# Substitutions in a nanobody designed against a Nocardia DUF4254 protein

The target is a DUF4254 domain-containing protein from Nocardia cyriacigeorgica.

Target sequence: MPIGDNMLPSADELLSAIRCGRTDGAPLREWAWQLAVLYRDLIVDARERTGIRAGISGIVHDIDSWLAGQLPNTRCGPVKGTESLGSVVARLAEAQVVACWELTRLPAGDDRVHRAWVQLAELRDGYDDLVPVVASGRIDLPRSWRGIDDAEREFNDPDYRNRARRERR

Starting nanobody sequence (both chains are numbered sequentially): QVQLVESGGGLVQAGGSLRLSCAASRSILRAYYIGWYRQAPGKQRELVADISRSGSTDYADSVKGRFTIARDNAKNTAYLQMNSLKPEDTAVYYCNARPSYPGGPDLWGQGTQVTVSS

The predicted pose of the binder on its target:
Amino acid sequence: MPIGDNMLPSADELLSAIRCGRTDGAPLREWAWQLAVLYRDLIVDARERTGIRAGISGIVHDIDSWLAGQLPNTRCGPVKGTESLGSVVARLAEAQVVACWELTRLPAGDDRVHRAWVQLAELRDGYDDLVPVVASGRIDLPRSWRGIDDAEREFNDPDYRNRARRERR
Amino acid sequence: QVQLVESGGGLVQAGGSLRLSCAASRSILRAYYIGWYRQAPGKQRELVADISRSGSTDYADSVKGRFTIARDNAKNTAYLQMNSLKPEDTAVYYCNARPSYPGGPDLWGQGTQVTVSS
Repeated sequence: MPIGDNMLPSADELLSAIRCGRTDGAPLREWAWQLAVLYRDLIVDARERTGIRAGISGIVHDIDSWLAGQLPNTRCGPVKGTESLGSVVARLAEAQVVACWELTRLPAGDDRVHRAWVQLAELRDGYDDLVPVVASGRIDLPRSWRGIDDAEREFNDPDYRNRARRERR
Repeated sequence: QVQLVESGGGLVQAGGSLRLSCAASRSILRAYYIGWYRQAPGKQRELVADISRSGSTDYADSVKGRFTIARDNAKNTAYLQMNSLKPEDTAVYYCNARPSYPGGPDLWGQGTQVTVSS
């Protein structure tokens, strides 16, 4: 059966959490707020880029794991999505953070301000269209995948390089 | 609302050890730099140690080599291991979580008392 109305907030509710931390204890809104903290830091904290991106990936993973635990069993013939819910929420948080940054830094008529606003509006509308389809079980979203990040981390890990060399013996 | 709760304080003899813990109610700590601060009576609050999201640490000169900060993002907890304690380490110890960007939110615990007797 469908999940409760409060489980998947509207874009406005998520954006309220993203802008000002208003979460009302709702887990998805709390994750959205944490994503906003990380994206703001990504702009100003060059030394922590890898740690910040790992944090973003971890939150995306947690959102997707949480959603998987909330959804009913797959219905016969559901539509397949290509983006996880966690990735969608992260993109919305990024768009809001970038839009706020550009709006405070550049003249209102600047093309970058316009592009940031358009991006946010499109993602906001897309999220609101997605919510009822996910809540009703009519779409099957993939789970988060750490993919290239895991491969990159393993390649740069000294223990991995030493293990690979030893295994060739 | 997310709350930070410190634990592990108490009375200890000089030369002893204590481990402070800072727990958060949800998986929020991975988003922040975590710091331990202390405030002795009549003194300004001072940074003791901090740890970045990637695990990079920094220590006040007065505690370097004796204190170790750690974070466990999976348990949503941070720790301060305090070894070779001295009477001058006596203070209320506070856990803090904050972003790097200016004017961002600070999360503070209520503090835990550490008293080192000679």

All structures and binding effects described here are computed, not measured in a laboratory.

Round 1. S52Y+Y101R greatly reduces predicted binding relative to the starting design. Binder S52, in CDR2, hydrogen-bonds to target E48, while binder Y101, in CDR3, rests against target V37 and R40. The variant cannot be placed reliably on the target. Tyrosine may crowd the serine's site, and arginine may be repelled by target R40, but the effects cannot be separated. The starting design remains the running best.

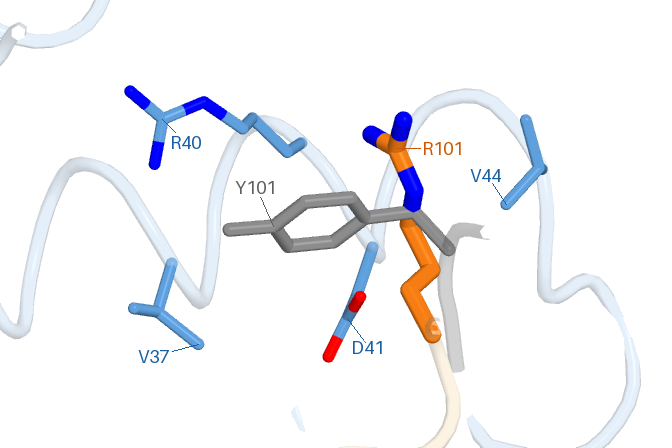
Y101R beside target V37, R40, D41 and V44, with the old side chain gray, the new one orange and target residues blue. Dashes in these pictures mark polar contacts in a single prediction; the description keeps to bonds found in a majority of the models.

Round 2. A31I+Y101F increases predicted affinity. In CDR1, binder A31 contacts target Q34 and L38, and the larger isoleucine also reaches V37. Binder F101 preserves the tyrosine's packing against target V37 and R40 and its backbone hydrogen bond to D41, so the hydroxyl appears dispensable. Elsewhere, binder R53 gains a salt bridge to target E48, while binder S27 and R30 lose hydrogen bonds. Fuller nonpolar packing may explain the gain, although neither substitution is tested alone. Both enter the running best.

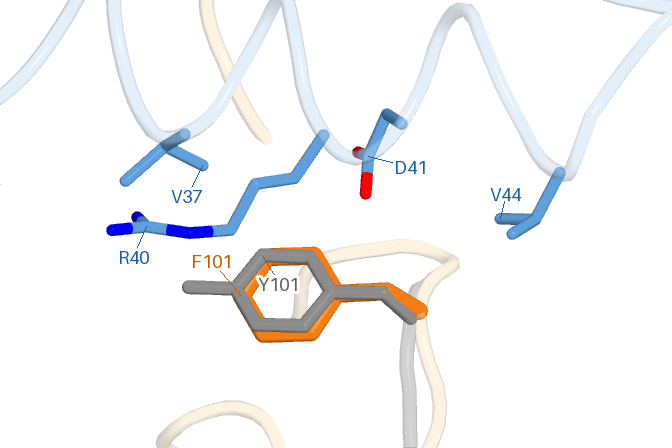
Y101F with target V37, R40, D41 and V44.

Round 3. S100I is computed to be strongly unfavorable. The hydroxyl of binder S100, in CDR3, hydrogen-bonds to target D45. Isoleucine keeps the backbone hydrogen bond to target D41 and still lies against D45, but it offers the carboxylate no donor, which probably accounts for much of the cost. Binder R53 also loses its salt bridge to target E48, and binder F101 exchanges contact with target V37 for V44 and W101. Serine is retained.

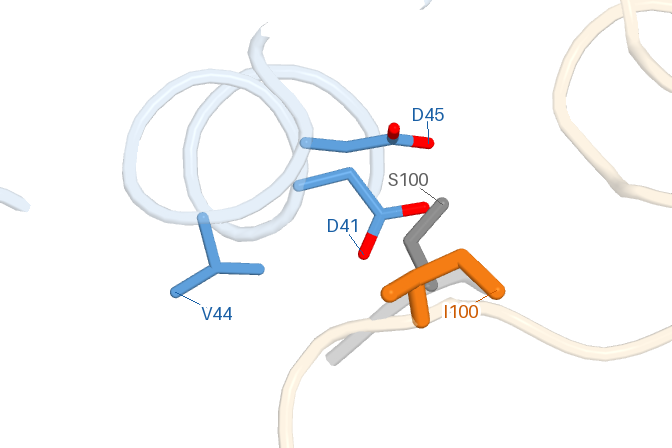
S100I with target D41, V44 and D45.

Round 4. With S52D, predicted affinity is lower. The serine's hydrogen bond to target E48 gives way to a close approach between negative charges, and neighboring binder S54 loses its hydrogen bonds to the same glutamate. Repulsion plausibly disturbs the way CDR2 holds E48. The running best stands.

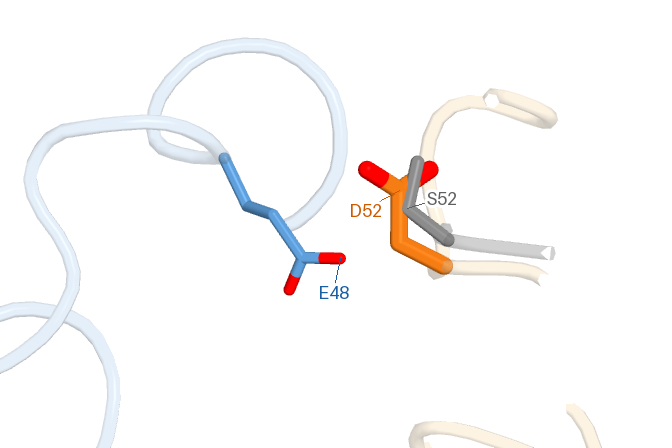
S52D with target E48.

Round 5. R30S+I31A+S54G+S100P is predicted to diminish binding sharply. In the running best, binder R30 forms a salt bridge with target D62, I31 covers the patch around target V37, and S54 and S100 hydrogen-bond to target E48 and D45, respectively. The replacements remove a charge, nonpolar bulk and hydroxyl groups across all three CDRs, and proline also lacks a backbone NH. No dependable binding arrangement emerges, so the loss cannot be traced to one position. None is kept.

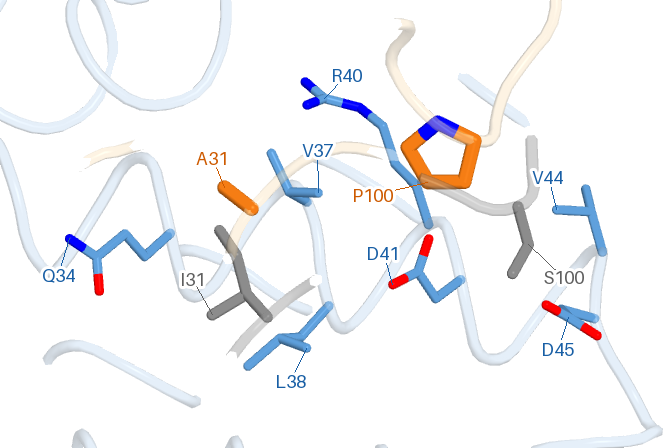
S100P and I31A with target Q34, V37, L38, R40, D41, V44 and D45.

Round 6. S100D causes a large decrease in predicted affinity. In the serine's place, aspartate would face target D41 and D45, adding negative charge where a hydrogen-bond donor had been. The nanobody instead adopts a different pose, in which the backbone of binder D100 hydrogen-bonds to target R124. Repulsion at the original site is the likely cause, and the substitution is discarded.

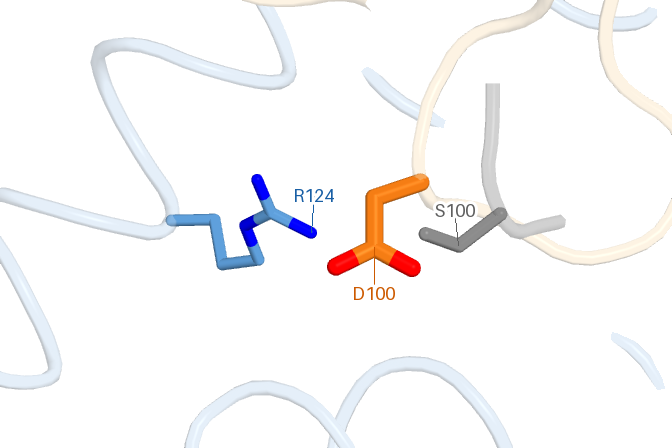
S100D with target R124, the old binder laid onto the new pose.

Round 7. For I31N+Y33K+S52K+S54N, predicted affinity is much lower. The set makes binder position 31 polar, removes the binder Y33 hydrogen bond to target D45, and replaces the serines that hold target E48. Lysines might seem suited to this acidic surface, yet the variant has no well-defined position on the target. Complementary charge apparently cannot make up for the combined changes in shape and packing. The round 2 design remains the running best.

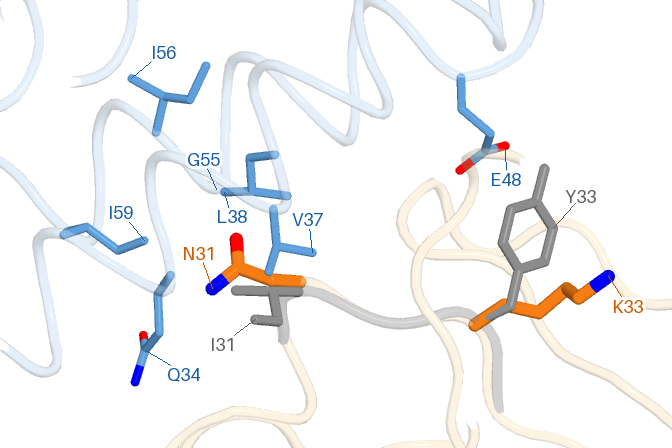
I31N and Y33K with target Q34, V37, L38, E48, G55, I56 and I59, the variant laid onto the earlier design's pose.

Round 8. P99S is computed to be favorable. Proline and serine at this CDR3 position both only graze target V37 and D41, so the contacts do not explain the result. Releasing the backbone from the proline ring may help the adjacent binder residues 100 and 101 settle against the target. S99 joins the running best.

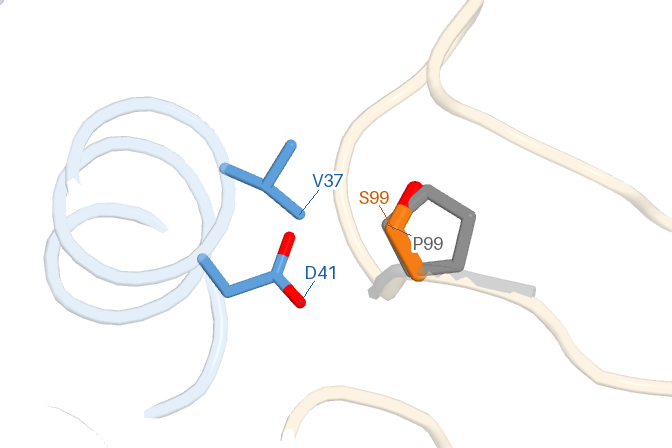
P99S with target V37 and D41.

Round 9. I28V+Y33V+S100T+D106E is predicted to boost binding. Binder T100 preserves the serine's hydrogen bonds and adds a side-chain hydrogen bond to target D41. Threonine is branched like the isoleucine of round 3 but has a hydroxyl, which suggests that polarity matters here. Binder I31 also gains contact with target W33.

The other substitutions add no contacts of their own. Binder V28 sits more loosely against target Q34, V33 gives up the tyrosine's interactions with target D45 and E48, and position 106 has no persistent target contact before or after. Threonine is a plausible source of the gain, but it is not isolated. All four are carried forward.

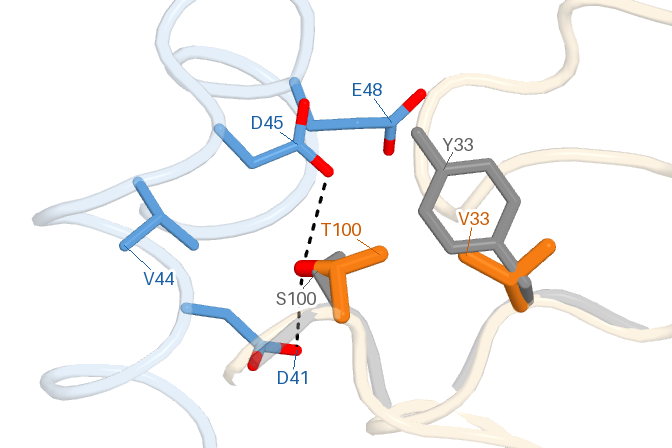
S100T and Y33V with target D41, V44, D45 and E48.

Round 10. R26E leaves predicted binding essentially unchanged. Binder R26, in CDR1, forms a salt bridge with target E30, whereas glutamate brings a like charge close to it. The contacts alone would suggest a penalty. This pair may be exposed enough for water to screen the charges, in contrast to the acid introduced in round 4. The running best keeps R26.

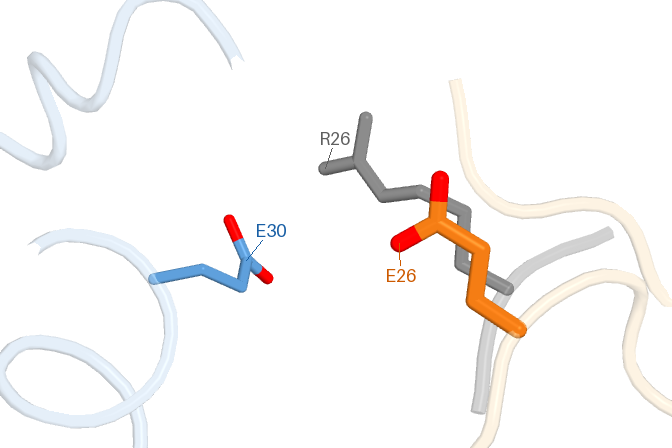
R26E with target E30.

Round 11. With P105S, predicted affinity is about the same. The ring of binder P105, in CDR3, lies against target W33 and V37, while serine makes no lasting contact. Binder V28 moves into closer contact with target Q34. Either this compensates or the proline contributes little, perhaps because binder I31 already covers the same residues. P105 stays.

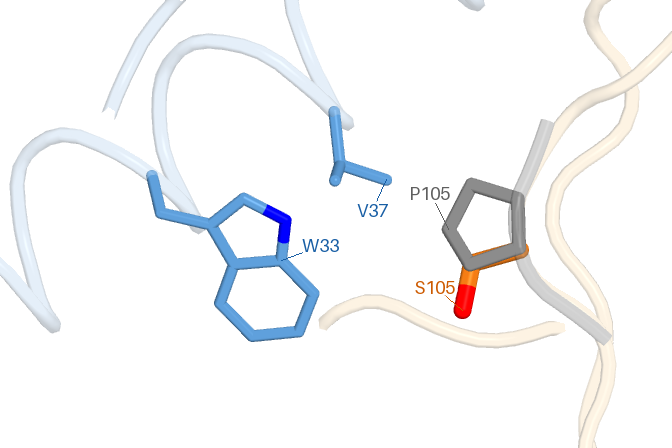
P105S with target W33 and V37.

Round 12. R30H+R53N is computed to be highly unfavorable. Binder R30 packs against target I59 and pairs with D62. Binder R53, in CDR2, forms salt bridges with target D41, D45 and E48 while lying along G51 and I52. The shorter, largely uncharged replacements keep none of these interactions: the nanobody changes pose, with H30 free of stable contacts and N53 just brushing target R124. The arginines probably help anchor the original pose, although their separate contributions are unknown. Both are retained.

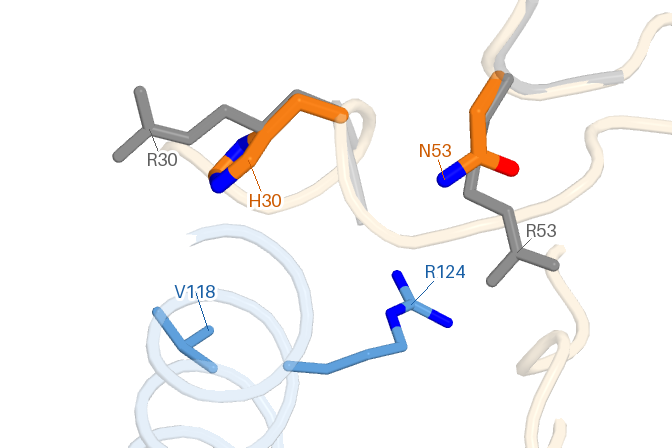
R53N and R30H with target V118 and R124, the old binder laid onto the new pose.

Round 13. R26N+S54R markedly decreases predicted affinity. Binder N26 loses the salt bridge to target E30. Binder R54 loses the serine's backbone hydrogen bond to target E48 and makes only glancing contact with R47, E48 and G51. Binder I31 also separates from target W33. Since position 26 tolerates charge reversal in round 10, S54R is the likelier cause, possibly through its bulk or its proximity to target R47. Neither substitution is adopted.

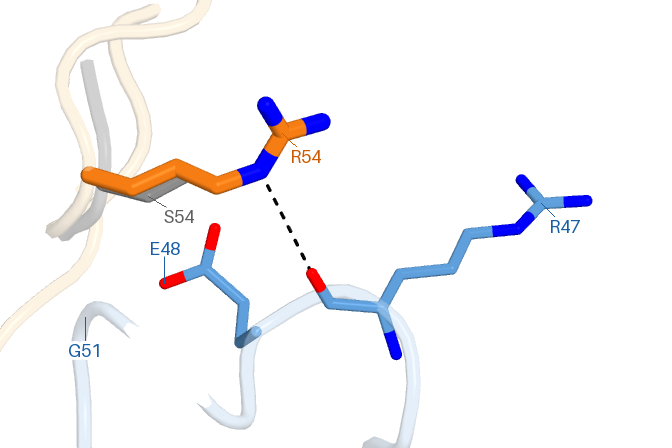
S54R with target R47, E48 and G51.

Round 14. With I31N+Y32N+S54P+T100H, predicted binding is greatly reduced. Binder I31 packs against target W33, Q34, V37 and L38, a mostly nonpolar surface that asparagine would be expected to suit poorly, while binder Y32 only skims W33. Proline at binder position 54 cannot donate a backbone hydrogen bond to target E48, and histidine replaces the threonine hydroxyl between target D41 and D45 with a bulky ring. No pose is predicted with confidence, so these explanations remain tentative. The running best stands.

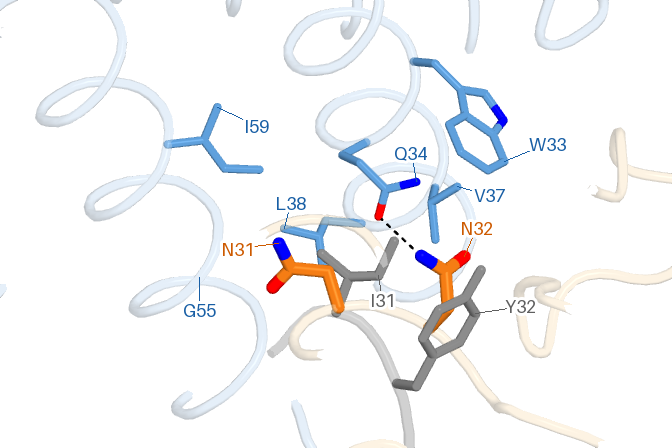
I31N and Y32N with target W33, Q34, V37, L38, G55 and I59.

Round 15. T100R is computed to be roughly neutral. Arginine keeps the backbone hydrogen bond to target D41 and replaces the threonine's side-chain hydrogen bonds with salt bridges to target D45 and E48. Binder R53 gains packing against E48, but binder S52 loses its hydrogen bond to it. The new interactions may simply offset the old ones, showing that this position can accommodate a long, positively charged donor. T100 is retained.

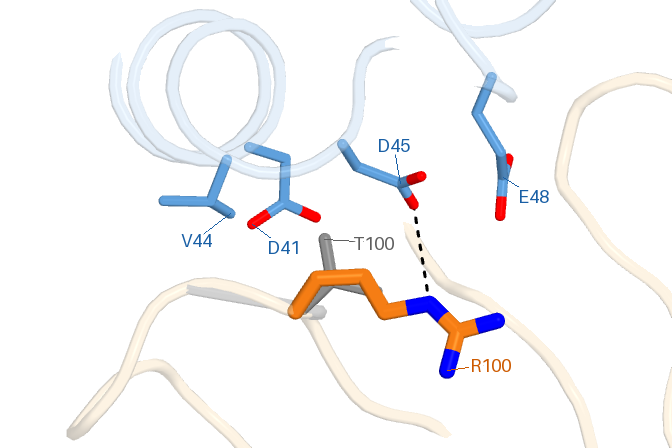
T100R with target D41, V44, D45 and E48.

The best design overall is that of round 9, which differs from the start by I28V+A31I+Y33V+P99S+S100T+Y101F+D106E. Its predicted affinity is much higher than that of the starting design, and its interface is modelled with confidence.

Final sequence: QVQLVESGGGLVQAGGSLRLSCAASRSVLRIYVIGWYRQAPGKQRELVADISRSGSTDYADSVKGRFTIARDNAKNTAYLQMNSLKPEDTAVYYCNARSTFPGGPELWGQGTQVTVSS

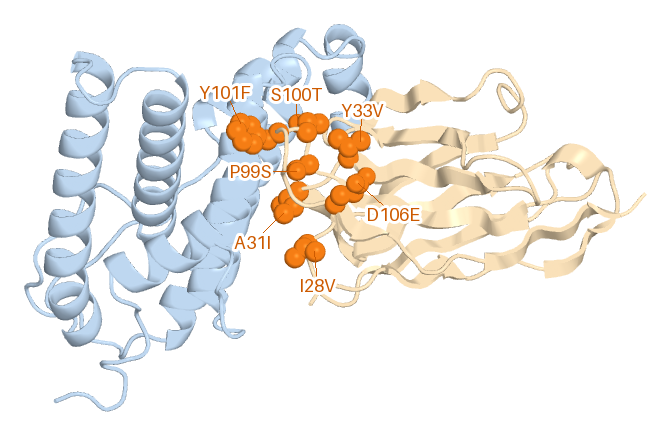
The final complex, with the target pale blue, the binder pale orange and side chains that differ from the start as orange spheres.

The predictions favor a binder that supplies hydrogen-bond donors and positive charge to the acidic cluster of target D41, D45 and E48. Binder R53 spans this cluster, and serines at positions 52 and 54 hold E48 through side chain and backbone, respectively. Position 100 suits a donor such as serine, threonine or arginine. Binder R30 provides a further salt bridge to target D62.

Alongside these polar contacts, the favored designs carry nonpolar side chains: isoleucine at binder position 31 against target W33, Q34, V37 and L38, and phenylalanine at 101 against target R40, V44 and W101. Serine is preferred to proline at binder position 99, while positions 26 and 105 tolerate the single substitutions tried.

The predictions argue against acids at binder positions 52 and 100, and against a purely nonpolar side chain at 100. With less certainty, because they occur only in combinations, they also disfavor bulky residues at 52 or 54, a polar residue at 31, arginine at 101, and loss of the arginines at 30 and 53.